How does a binder get a grip on a mostly helical surface where acidic side chains are mixed in with aromatic and aliphatic ones? It has to cover the greasy parts without stranding the charges beside them. That is the problem posed by this site on a bacterial sulfur relay protein of the TusE/DsrC/DsvC family, and our binder is a nanobody. Every structure and binding effect here is predicted by computation, with no experimental measurement behind it.

The target sequence: MAIELDGQTIRTNHDGYVLDRDKWTPALAEVLARLDGIELTEEHWQVILYLRDFYKEYGISPNVRVMLKHMREQWGDERVDRDHLYDLFPKGPAFQGTKYAGLPKPHACVDG

The starting nanobody: QVQLQESGGGLVQPGGSLRLSCAASGFTSDIYLMRWYRQAPGEEREFVAFILIDYPYRNYADSVKGRFTISRDNGKNTLYLQMNSLKPEDTAVYFCVADARFIADSWGQGTQVTVSS

Backbone model:
Amino acid sequence: MAIELDGQTIRTNHDGYVLDRDKWTPALAEVLARLDGIELTEEHWQVILYLRDFYKEYGISPNVRVMLKHMREQWGDERVDRDHLYDLFPKGPAFQGTKYAGLPKPHACVDG
Amino acid sequence: QVQLQESGGGLVQPGGSLRLSCAASGFTSDIYLMRWYRQAPGEEREFVAFILIDYPYRNYADSVKGRFTISRDNGKNTLYLQMNSLKPEDTAVYFCVADARFIADSWGQGTQVTVSS
């Protein structure tokens, strides 16, 4: 697929994952989320930016269990559970989160 | 840790302006997102605005779009909220919030804004 944004053509695979990760911007994240019917809130951005930092450090994306542990520990909010992450990312926090973060699609064995 | 100190609150007439400041100190290099929240008496805290630190991106609650501007001064580690066209509904304690890597988010003590005839 081709996305026209800020005078650039940004290409994705058939699942919507960006092919050239160096072209990622917050505006691209908003376009990708809006194609899925999602308006990005500050809570979405906290997850998206965590995924980018995690990938920068480890070269892989975390699964939903690791994401959940991070959100609870970093925010000090015991109300954060799997249902909350799935409310933010209904088709899978790991899959949608990495897509909007401009990261490679997680392996098929990743939960969510 | 990150420490936050808000200032600039006060009493203002409807239609007036205020500029809130939030000075950040401590491990500020790990901050990736900064926010303003507000809380009126008897109500839950309400999102106002946020700014990304490493990207030119900011966004606002619908109730303040076009009237409020979030900004920061990298050289002074200071977050700002310029509030124009103030309404009685904007009366609240305003909190500065910083999100840093690997630690819980940090909140300031708040600064009171009162919009009254």

Numbering is sequential along each chain, rather than by an antibody scheme. At the outset, the binder's CDR1 reaches the target's Glu42, Leu49 and Gln74. CDR2 lies against the region around Pro26 and Trp45, and CDR3 meets Gln46, Asp53 and Gln74. Each candidate is built on the running best and compared with it, and every change is in the binder.

Q: What happens with R35Y, in CDR1?

A: The calculation strongly disfavors it. Arg35 lies against the target's Glu42 and forms a salt bridge with it, whereas the tyrosine variant has no reliable pose. A rigid, neutral ring may be a poor substitute for a flexible cation here. The start remains the running best.

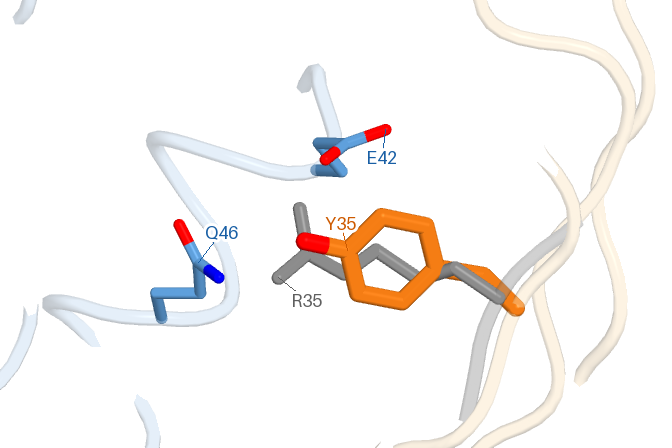
R35Y laid onto the earlier pose near the target's Glu42 and Gln46, with the old side chain gray, the new one orange and target residues blue. The close-ups each come from a single predicted structure, whose polar contacts are dashed; the text goes by what most predictions agree on, which may be fewer bonds.

Q: How does Y55W fare in CDR2?

A: It is predicted to bind better and becomes the running best. Both rings rest on the target's Trp24 and Pro26. The tyrosine's hydrogen bond to the target's Arg52 disappears, as does the salt bridge from the binder's Arg35 to Glu42. Presumably the broader indole covers this nonpolar patch well enough to outweigh those losses.

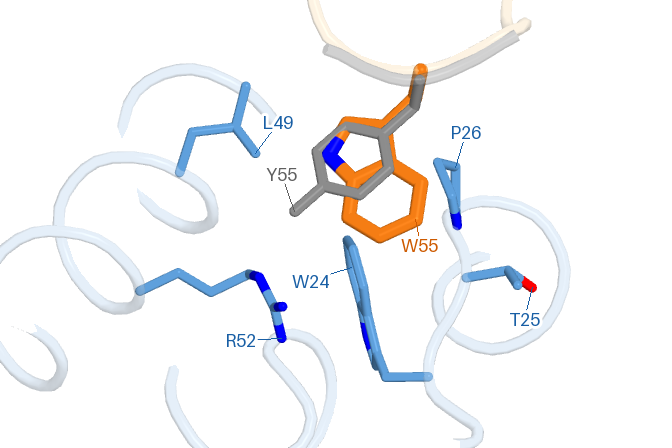
Y55W beside the target's Trp24, Pro26 and Arg52.

Q: What about D99L, in CDR3?

A: The ranking hardly moves, so Asp99 stays. Its hydrogen bond to the target's Gln46 gives way to leucine packing on the same residue, while the binder's Tyr32 loses touch with Gln46 and Gln74. The gains and losses seem to cancel.

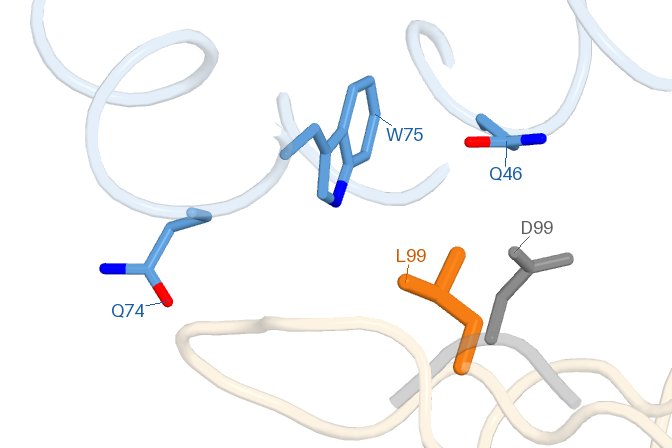
D99L with the target's Gln46, Gln74 and Trp75.

Q: F50Y adds one hydroxyl to CDR2. What follows?

A: A large predicted loss, and the change is dropped. Phe50 sits against the target's Glu42 and Trp45, but with tyrosine the complex cannot be placed with confidence. The hydroxyl may lack room, or may be buried without a partner.

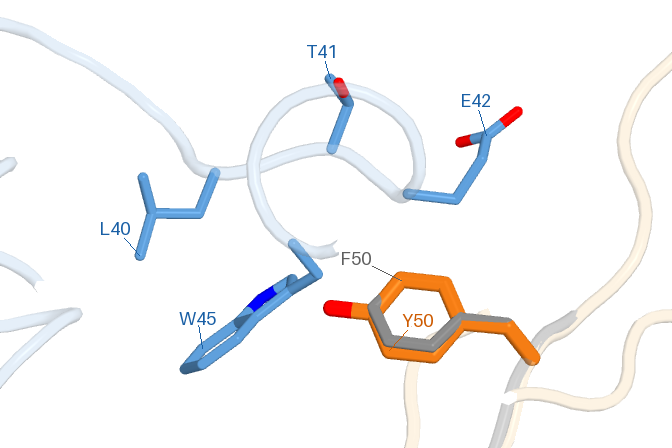
F50Y laid onto the earlier pose, near the target's Glu42 and Trp45.

Q: What does W55I do?

A: It ranks far lower, and Trp55 is kept. Tryptophan covers the target's Trp24 and Pro26, while isoleucine meets Pro26, Glu30 and Trp45 in a different binding pose. Since tyrosine also reaches Trp24, the likely lesson is that this position needs an aromatic face, and hydrophobicity alone will not do.

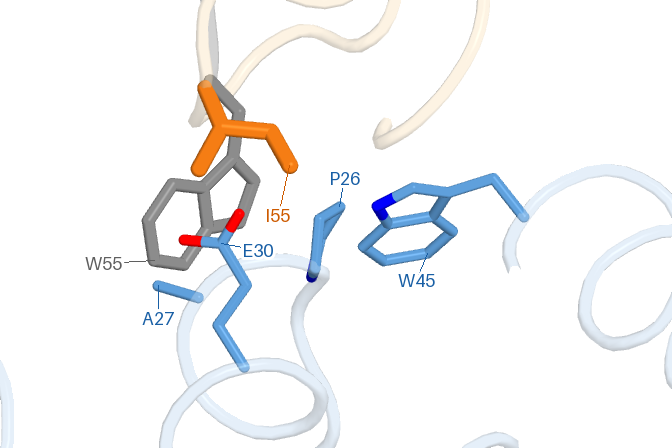
W55I, with the old binder laid onto the new pose, by the target's Pro26, Glu30 and Trp45.

Q: How does the CDR3 pair D99T+A104L compare?

A: It comes out about level, and neither change is kept. Thr99 only grazes the target's Gln46, to which aspartate was hydrogen-bonded. Leu104 packs against the target's Gln74, where alanine merely brushed Glu73 and Gln74.

Elsewhere, the binder's Trp55 gains contact with Arg52, Arg101 pairs with Glu57 and Phe102 reaches Tyr50, while Tyr32 lets go of Gln46 and Gln74. We cannot separate the effects of the two changes.

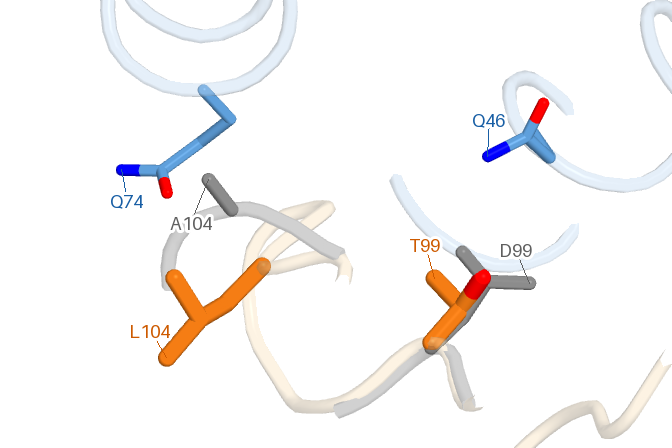
D99T+A104L, with the old binder laid onto the new pose, near the target's Gln46 and Gln74.

Q: And A104T on its own?

A: This is computed to be very unfavorable, so alanine stays. Ala104 has only glancing contact with the target's Glu73 and Gln74, yet threonine leaves no dependable pose. Those contacts do not explain the result. Branching close to the backbone might disturb the loop, but that is a guess.

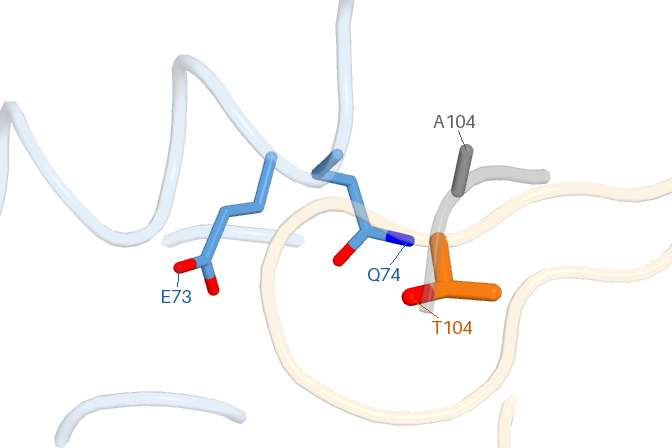
A104T laid onto the earlier pose, beside the target's Glu73 and Gln74.

Q: Where does R35L rank?

A: Lower than the running best, which keeps Arg35. Leucine packs against the target's Glu42 just as arginine does, and the binder's Asp99 gains packing on Gln46. Although the running best has no salt bridge here, a positive charge near the glutamate may still help.

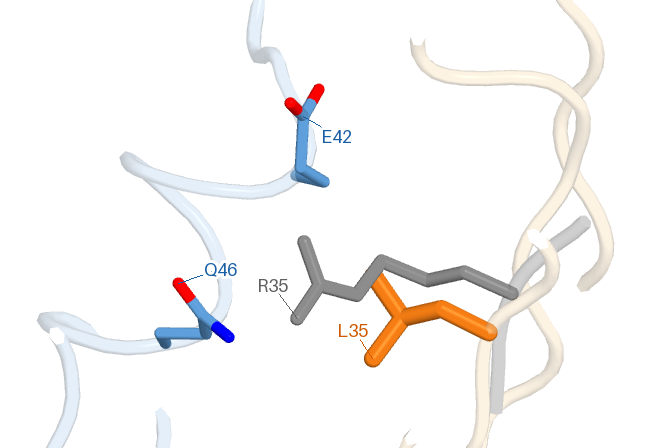
R35L next to the target's Glu42 and Gln46.

Q: What if the change is R35S?

A: It is predicted to bind much worse and is set aside. Serine replaces arginine's packing on the target's Glu42 with a hydrogen bond, and the binder's framework residue Tyr37 gains packing on that glutamate. With tyrosine and leucine also ranking lower, this position seems to want length, flexibility and charge together.

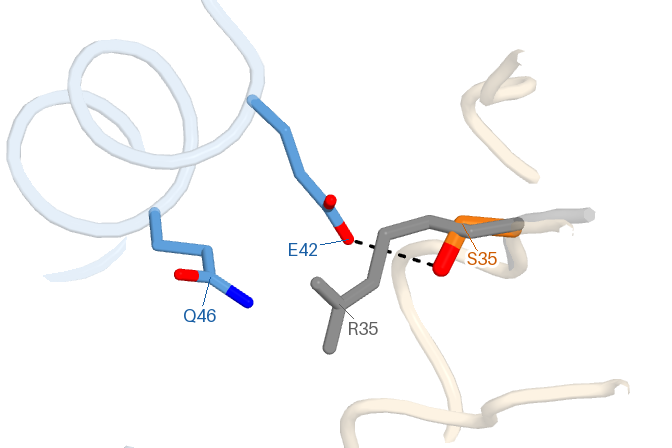
R35S with the target's Glu42 and Gln46.

Q: What comes of D105Y, in CDR3?

A: The calculation disfavors it, so Asp105 remains. In the running best the aspartate scarcely touches the target's Gln74, whereas tyrosine lies against both Gln74 and Trp75. The added contact leaves the loss unexplained.

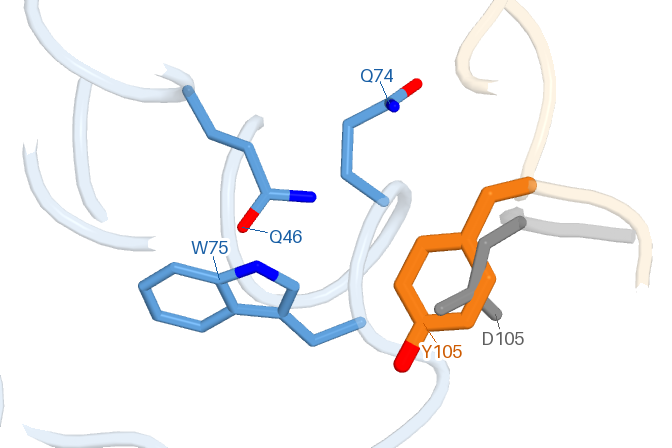
D105Y near the target's Gln74 and Trp75.

Q: D99N removes a charge but keeps the shape. How does it do?

A: There is no appreciable predicted difference, and the running best stands. Asparagine preserves the hydrogen bond to the target's Gln46 and adds some packing there. Taken with the leucine result, this suggests that neither the charge nor the hydrogen bond is essential.

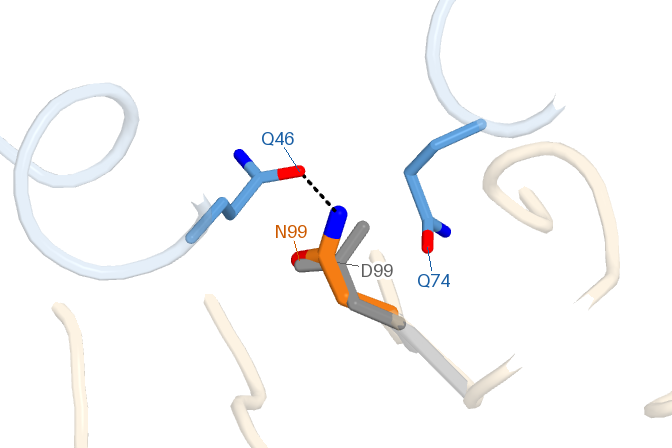
D99N beside the target's Gln46 and Gln74.

Q: What is the effect of L52F, in CDR2?

A: It ranks far lower and is not adopted. Leu52 nestles against the target's Pro26 and Trp45, while phenylalanine yields no trustworthy pose. The space probably suits a compact aliphatic group and is too tight for a ring.

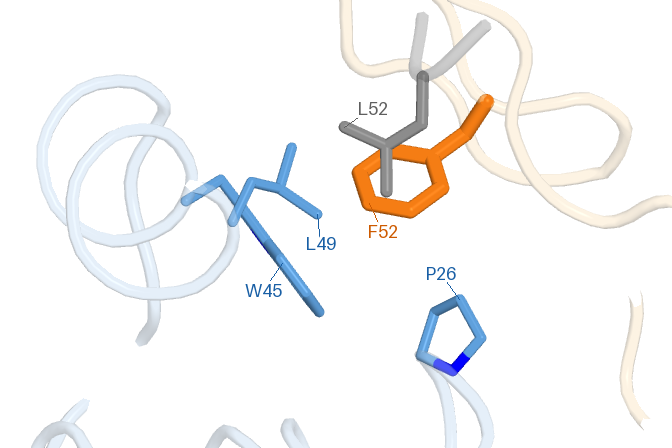
L52F by the target's Pro26, Trp45 and Leu49.

Q: How about L33M, in CDR1?

A: This is a predicted gain, and it joins Trp55 in the running best. Leucine packs on the target's Gln46, and methionine extends that contact to Glu42 and Trp45. Its longer, unbranched chain can plausibly follow the helix surface where leucine cannot.

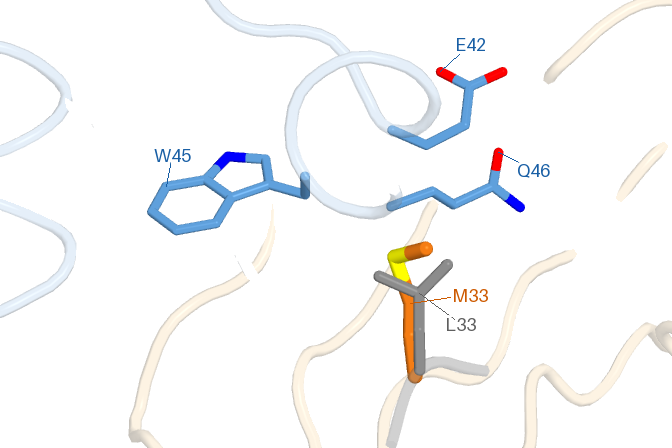
L33M against the target's Glu42, Trp45 and Gln46.

Q: Next door, what does Y32I do?

A: It is favored by the calculation and carried forward. Isoleucine rests on the target's Leu49, as tyrosine did. The differences lie elsewhere: the binder's Trp55 meets Arg52, Arg101 forms a salt bridge with Glu57, and Phe102 packs on Tyr50.

Removing the ring may let the loops settle differently. However, those same contacts appeared with D99T+A104L without a net gain, so they are at most a partial explanation.

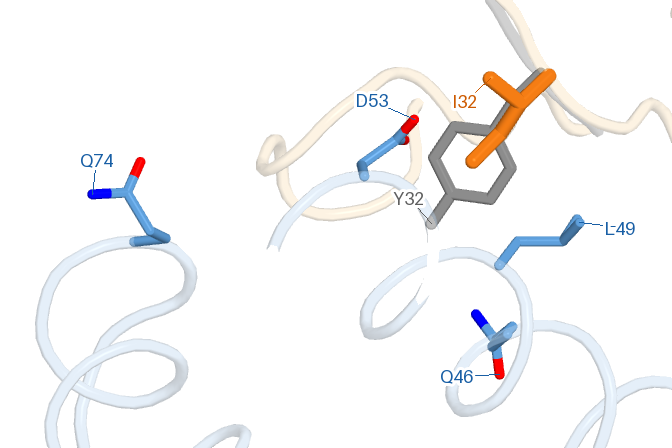
Y32I with the target's Gln46, Leu49, Asp53 and Gln74.

Q: With Met33 and Ile32 in place, how does D105Y fare?

A: Again it is predicted to bind worse, and aspartate stays. Asp105 now forms a salt bridge with the target's Arg79, which tyrosine trades for packing on Trp75. The binder's Ile103 gains contact with Tyr50, Met71 and Gln74, but Arg101 loses Glu57, and Phe102 loses Tyr50 and His70.

The broken salt bridges may contribute, though tyrosine also ranked lower before either was present. The loop may simply prefer a small acidic residue here.

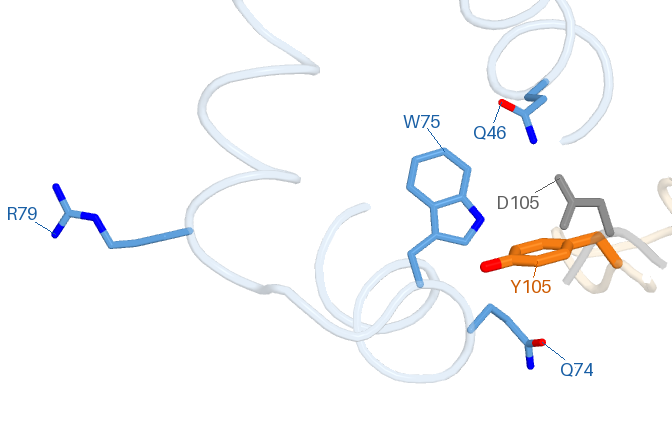
D105Y among the target's Gln74, Trp75 and Arg79.

Q: What happens with I32R+I103F, spanning CDR1 and CDR3?

A: The pair is computed to be favorable and becomes the running best. Arg32 keeps isoleucine's contact with the target's Leu49, and also lies against Asp53 and forms a salt bridge with it. Where Ile103 hardly reached the target's Trp75, Phe103 packs among Gln46, Val47, Tyr50, His70, Met71, Gln74 and Trp75, with a backbone hydrogen bond to Trp75.

The binder's Met33 gains packing on Glu42. Phe102 exchanges Gln74 for Tyr58, and Ala104 leaves Trp75 and Arg79. Pairing a charge and filling a largely nonpolar pocket are both plausible benefits, but neither change is tested alone, so the credit belongs to the pair.

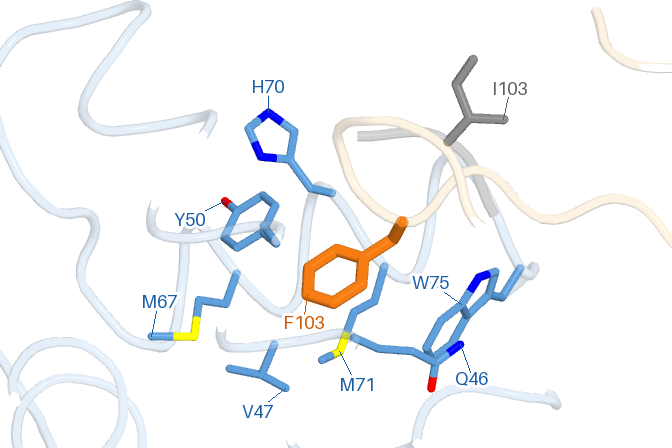
I103F, with the old binder laid onto the new pose, among the target's Val47, Tyr50, His70, Met71 and Trp75.

The best design overall therefore carries Y32R+L33M+Y55W+I103F. It ranks far higher than the start, and its interface is predicted with confidence.

Its sequence: QVQLQESGGGLVQPGGSLRLSCAASGFTSDIRMMRWYRQAPGEEREFVAFILIDWPYRNYADSVKGRFTISRDNGKNTLYLQMNSLKPEDTAVYFCVADARFFADSWGQGTQVTVSS

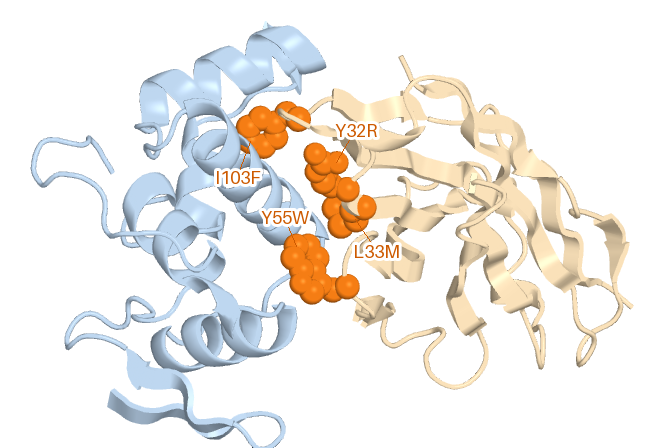
The final complex, with the target pale blue, the binder pale orange and the side chains that differ from the start as orange spheres.

So what does this target want? Around its Trp24, Pro26 and Trp45, the predictions favor a broad aromatic at binder position 55, a compact leucine at 52 and a phenylalanine at 50. At its Glu42 they favor the binder's Arg35, with a flexible Met33 alongside. The binder's Tyr37 and Phe47 also meet Glu42, and Tyr57 hydrogen-bonds to Glu30, though these are never varied.

In the favored design, the binder's Phe102 and Phe103 flank the target's Tyr50, while Arg32, Arg101 and Asp105 pair with its Asp53, Glu57 and Arg79, respectively. Support for Arg32 and Phe103 is joint, and positions 101 and 102 are untested. Position 99 appears tolerant.

The predictions argue against tyrosine, leucine or serine at binder position 35, a hydroxyl on the ring at 50, a ring at 52, isoleucine at 55, threonine at 104 and tyrosine at 105. They favor side chains matched in shape and charge to the local surface, and extra contact alone does not guarantee a predicted gain.